Biochemist: The target is a glyoxalase-like domain-containing protein: MHRSRVSTVLIDVPREQASRSAQFWAGALGVRADSPPGEPQYVTLHGALPGLVTAVQALEEGEARYHLDIETDDVDAEVERLVGLGAVEESSWQGCRTLRVPGGQLVCVIPLHSDPDEFAARATSWP

The starting design is a 93-residue minibinder: NKKYALNPKQKELKKVMALPFLDKLNELRKIDDDEEGRKRIKEIIKSLAKEAAKENGIKLSDEEFDKFAEAMLALFVYYREFPDTPFHAFMHQ

How does it sit?

Structural biologist: The structures and binding changes here are all computed, not measured at the bench. The binder's first helix meets target E39, Q94 and the stretch around H113. Its third helix lays Y78 along the target's D34 to P37 loop, and its fourth reaches target Y42, D69 and W93. Each mutant is built on and compared with the baseline, the best design so far.

Biochemist: What does N1S/F87L do?

Structural biologist: It is predicted to be tolerated, with little change, so the baseline stays. The binder's N-terminal residue loses a hydrogen bond to the target's G38 backbone. In helix 4, leucine covers target I110, P111 and H113 as phenylalanine does, suggesting that the aromatic ring is dispensable.

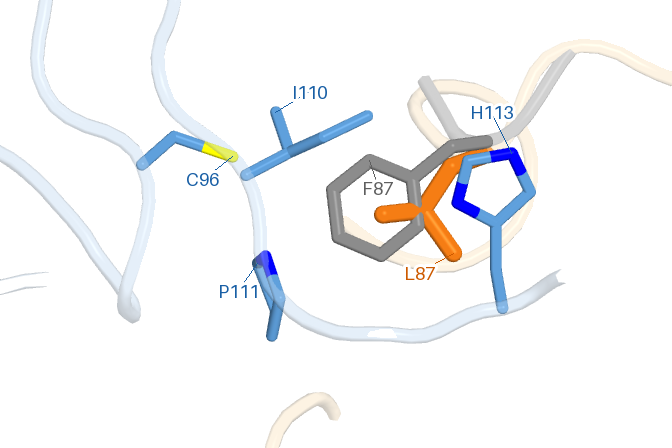
F87L is shown near target I110, P111 and H113, with the old side chain gray, the new one orange and target residues blue. In every panel, a dashed line is a polar contact in that particular model; the text goes by what most predictions agree on, which may be fewer bonds.

Biochemist: And K15R/L75K?

Structural biologist: That pair is predicted to strengthen binding and becomes the baseline. In helix 3, leucine only grazes the target loop, whereas lysine rests against target P37 and forms a salt bridge with E39. In helix 1, R15 makes less contact with target Q94 than K15 does. The new charge pair is the likelier cause, though neither swap is isolated.

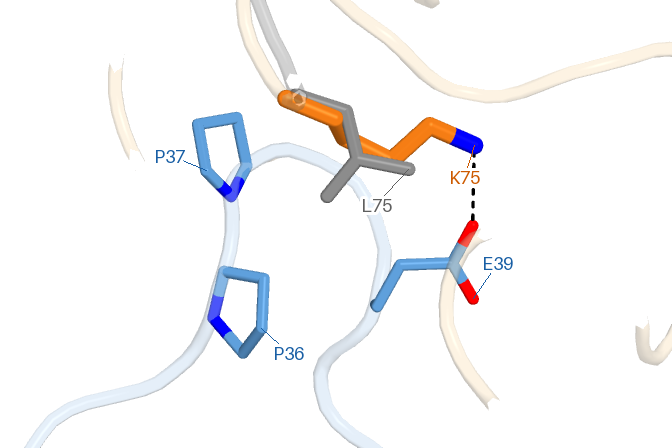
L75K is shown beside target P36, P37 and E39.

Biochemist: What about N1S alone?

Structural biologist: Predicted binding is essentially unchanged, and the swap is not kept. Asparagine touches target P37 and G38 and hydrogen-bonds to the G38 backbone, while the shorter serine just brushes G38. That terminal contact seems to contribute little.

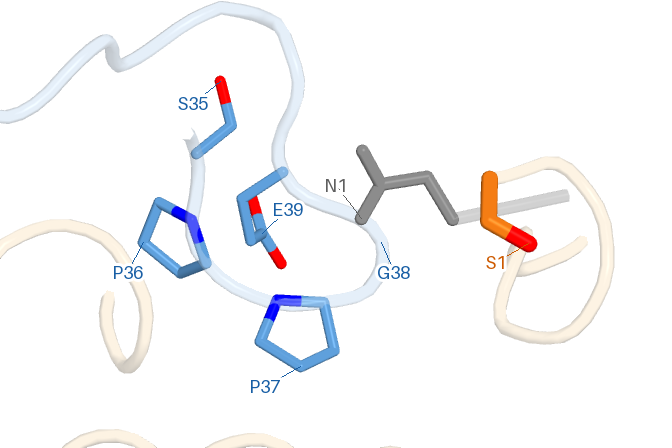
N1S is shown with the target loop from S35 to E39.

Biochemist: How does Y4I/K75P fare?

Structural biologist: It is predicted to be severely damaging. In the baseline, both binder residues touch target P37, and K75 pairs with target E39. The mutant cannot be placed reliably, so its contacts are unknown. Proline removes the charge and may disrupt helix 3, but losing the loop tyrosine could also matter.

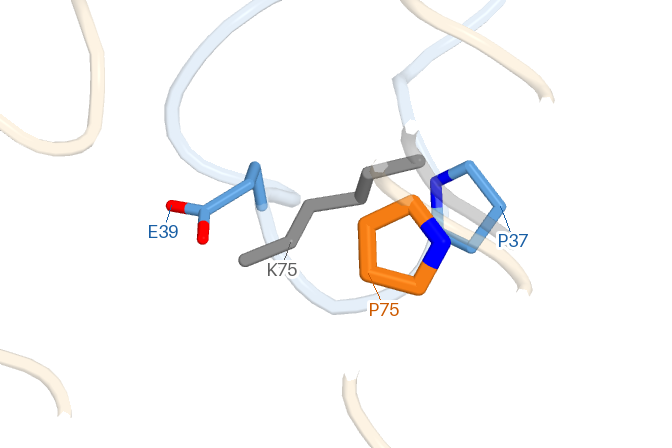
K75P is shown with target P37 and E39.

Biochemist: What happens with K14Y/K75L/A89L?

Structural biologist: Binding is predicted to weaken greatly. Both binder lysines lose their salt bridges to target E39, which their replacements hardly reach. In helix 4, alanine fits against target P36, E39 and Y42, while leucine finds no lasting contact. Stripping E39 of its positive partners is a plausible cause, though the three effects cannot be separated.

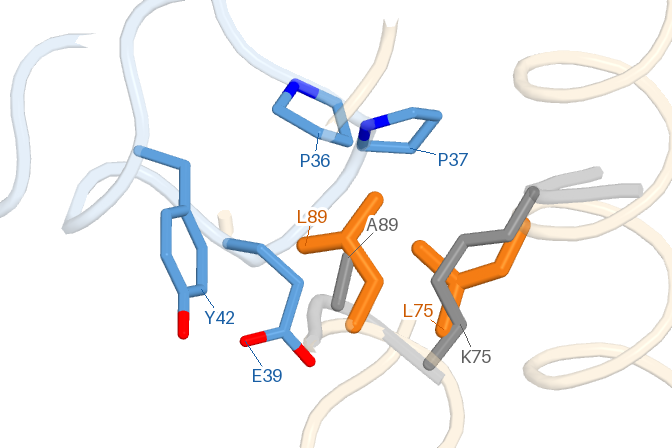
A89L and K75L are shown near target P36, P37, E39 and Y42.

Biochemist: And L19P/K75E?

Structural biologist: This mutant is predicted to be damaging. Glutamate puts a negative charge beside target E39, replacing a salt bridge with likely repulsion. Proline at binder position 19 keeps contact with target Q94 but loses G95, and may also strain helix 1.

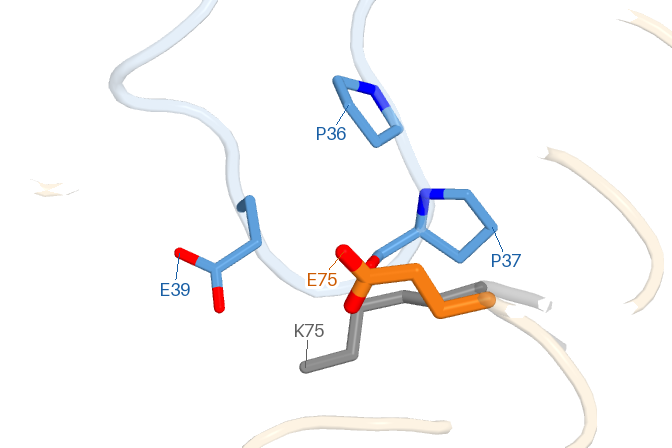
K75E is shown beside target P36, P37 and E39.

Biochemist: What does P83R bring?

Structural biologist: It is predicted to be advantageous and joins the baseline. The proline, in the loop between binder helices 3 and 4, merely skims target V53. Arginine forms salt bridges with target D115 and E118, and its backbone hydrogen-bonds to that of D115. A long, positive side chain suits this acidic patch, and replacing proline also frees a backbone NH.

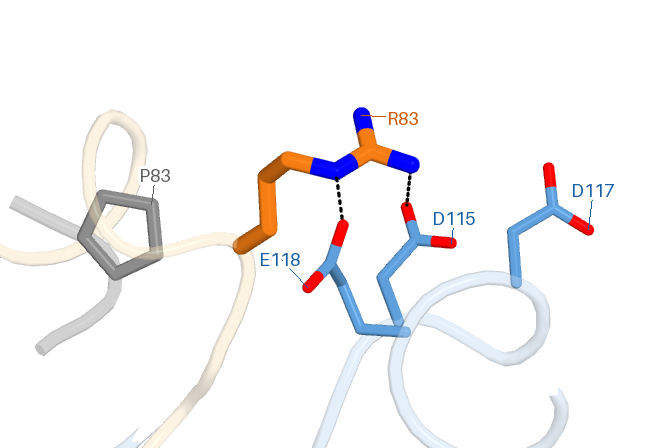
P83R is shown with target D115, D117 and E118.

Biochemist: How about Y4Q/L22A?

Structural biologist: Predicted binding weakens sharply. Binder L22, in helix 1, sits against target P111 and H113, which alanine fails to reach. Glutamine retains little of the tyrosine's contact with target P37, and binder R29 loses packing against target S114 and D115. Both swaps remove nonpolar surface from target rings, so either could be responsible.

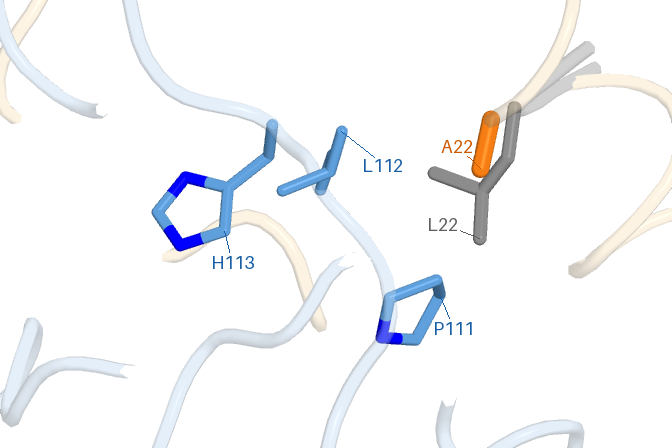
L22A is shown near target P111, L112 and H113.

Biochemist: And F82H/A89M?

Structural biologist: Together they are predicted to weaken binding. In binder helix 3, F82 spans target T44, H46 and V53, whereas histidine retains only H46. Methionine extends position 89's contacts from target Y42 to P36 and E39 as well. The smaller, more polar ring may be costly, or methionine's bulk may unsettle its neighbors.

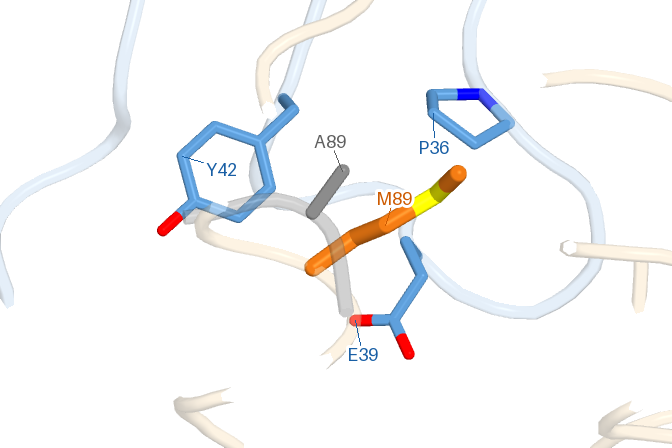
A89M is shown beside target P36, E39 and Y42.

Biochemist: What about F82E by itself?

Structural biologist: The swap is predicted to be damaging. Glutamate gains a salt bridge to target R32 and a hydrogen bond to H46, but gives up T44 and V53. Histidine loses those same contacts, which suggests that broad hydrophobic coverage is worth more here than polar pairing.

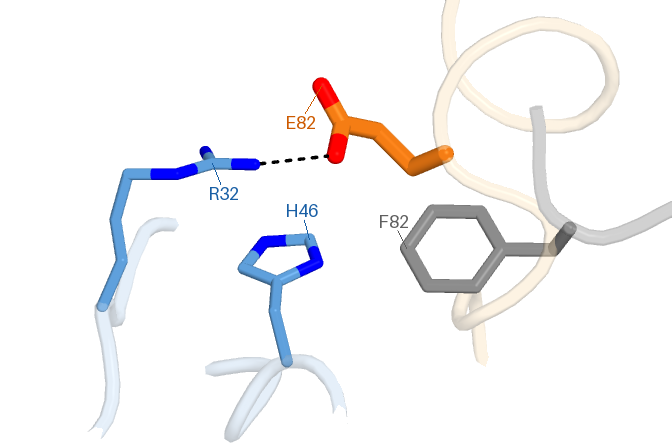
F82E is shown with target R32 and H46, the old binder overlaid on the new pose.

Biochemist: How does T85S/H88M/A89M turn out?

Structural biologist: It is predicted to strengthen binding, and all three swaps enter the baseline. The binder shifts on the target. In the binder loop, T85 makes a backbone hydrogen bond with target H113, while serine nestles against H113 and bonds to both its backbone and side chain. In helix 4, H88 touches target L10 and Y42 and hydrogen-bonds to H67 and D69; methionine trades these for nonpolar contact with target V53. Binder position 89 loses target Y42 and has no stable partner. With so much moving, no single swap can take the credit.

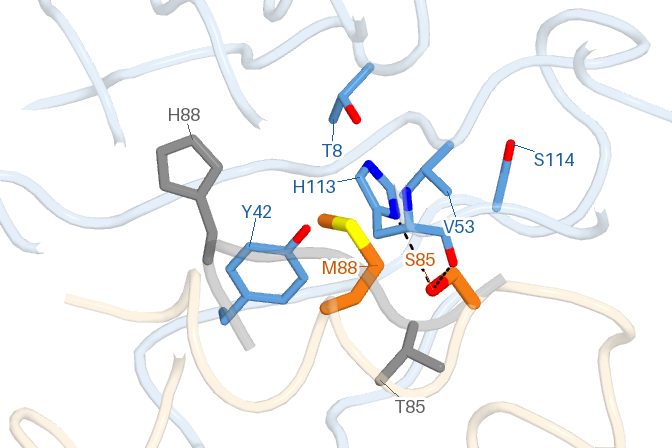
H88M and T85S are shown near target Y42, V53 and H113, the old binder overlaid on the new pose.

Biochemist: What does A18V do?

Structural biologist: Binding is expected to weaken. This helix 1 alanine has no persistent target contact, and valine reaches target Q94. Other contacts rearrange: binder M88 gains target Y42, for example, while binder M91 loses target C96. The extra bulk may disturb the fit, but the contacts give no clear explanation.

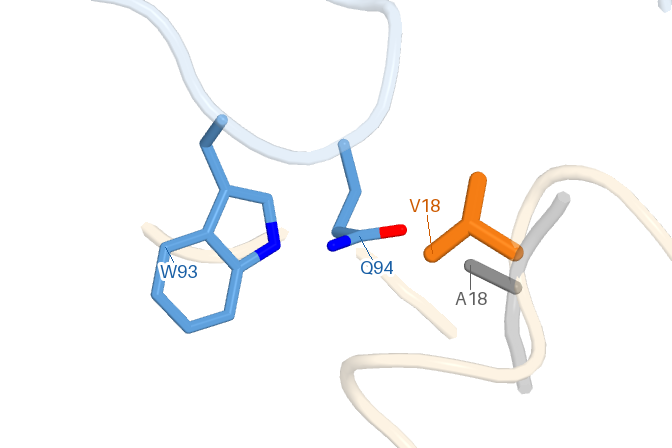
A18V is shown beside target W93 and Q94.

Biochemist: And R15G?

Structural biologist: It is predicted to be tolerated, without a gain, so the baseline keeps R15. Arginine lies against target W93, whereas glycine scarcely meets W93 or Q94. That side-chain contact appears dispensable in this pose.

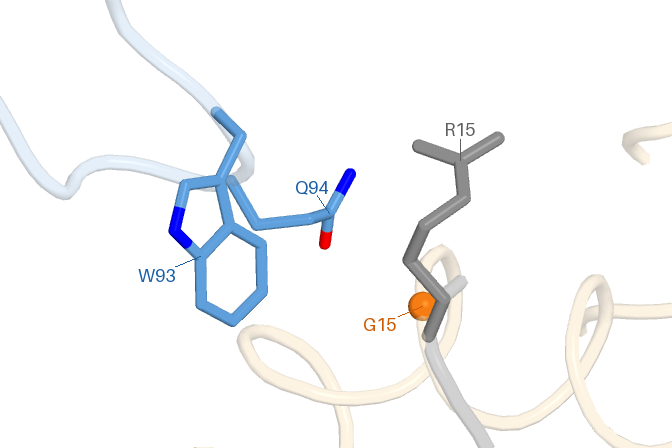
R15G is shown with target W93 and Q94.

Biochemist: What about Y4L/R15F/A74M?

Structural biologist: The combination is predicted to be damaging. Binder positions 4 and 74 both still touch target P37, and phenylalanine keeps target W93 while adding Q94. No contact disappears, so the contacts do not account for the decline.

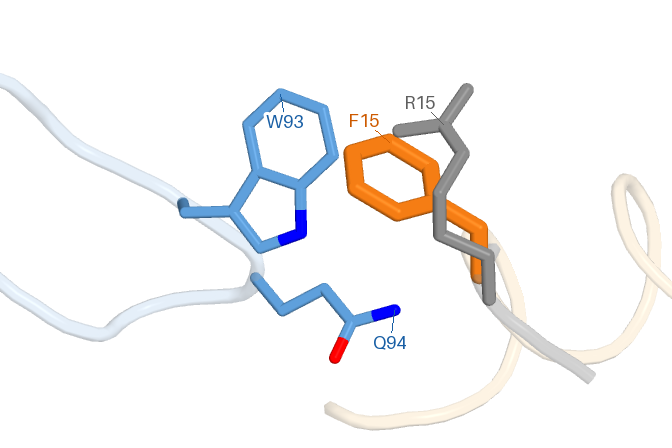
R15F is shown near target W93 and Q94.

Biochemist: How does H92L fare?

Structural biologist: It weakens predicted binding. In the baseline, H92 in the binder's tail sits among target P36, E39 and Y42. Leucine keeps only Y42, and the backbone of binder Q93 loses its hydrogen bond to target Q57. Histidine's compact, polar ring may fit this partly charged site better.

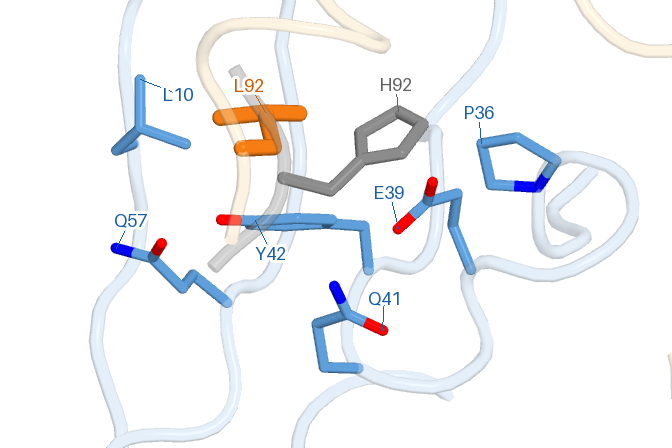
H92L is shown with target P36, E39, Y42 and Q57.

Biochemist: And R15Q/L22F/H92W?

Structural biologist: That mutant is predicted to be highly damaging. Glutamine keeps position 15's contact with target W93 and adds a hydrogen bond. Phenylalanine loses leucine's fit against target P111 and H113, only grazing L112 and H113. Tryptophan touches target Y42 and makes a backbone hydrogen bond with it, but leaves P36 and E39. The binder shifts, and its S85 loses the bond to the target's H113 backbone. The larger rings may simply not fit.

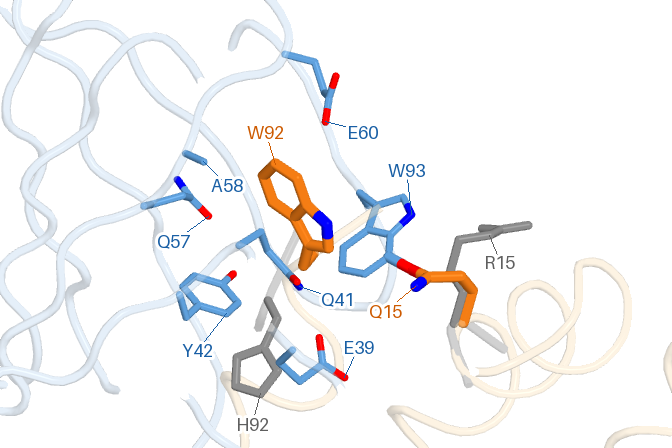
H92W and R15Q are shown near target E39, Y42, Q57 and W93.

Biochemist: Which design is best overall?

Structural biologist: The one carrying K15R/L75K/P83R/T85S/H88M/A89M, which has a confidently modelled interface and is predicted to bind far better than the start: NKKYALNPKQKELKRVMALPFLDKLNELRKIDDDEEGRKRIKEIIKSLAKEAAKENGIKLSDEEFDKFAEAMLAKFVYYREFRDSPFMMFMHQ

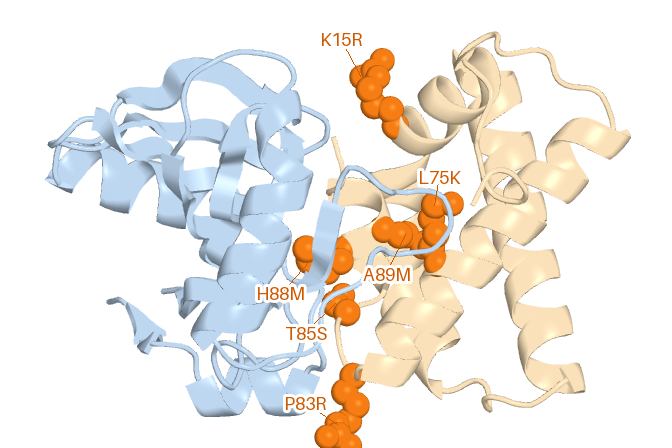
The final complex is shown with the target pale blue, the binder pale orange and side chains that differ from the start as orange spheres.

Biochemist: So what does this target want from a binder?

Structural biologist: The predictions favor lysines at binder positions 14 and 75 to pair with target E39, with binder Y4, A74 and Y78 gathered around target P37. Y78 also hydrogen-bonds to target D34, T44 and H46, though no mutant probes it. Around target H113, the favored design uses leucines at 22 and 25 for packing, and R29 and S85 for hydrogen bonds.

They also favor phenylalanine at binder position 82 near target H46, histidine at 92 near target Y42, and a small residue at 18. Arginine at 83 helps when introduced, although its salt bridges do not persist in the final pose. Binder S85, M88 and M89 are supported only as a group, while positions 1 and 15 look less demanding, and 87 accepts leucine in the starting pose.

The predictions argue against polar replacements at 82 and leucine at 92. From combined swaps, they also caution against proline or negative charge at 75, and against shrinking or enlarging L22. An added contact is not enough to improve predicted binding if the surrounding fit suffers.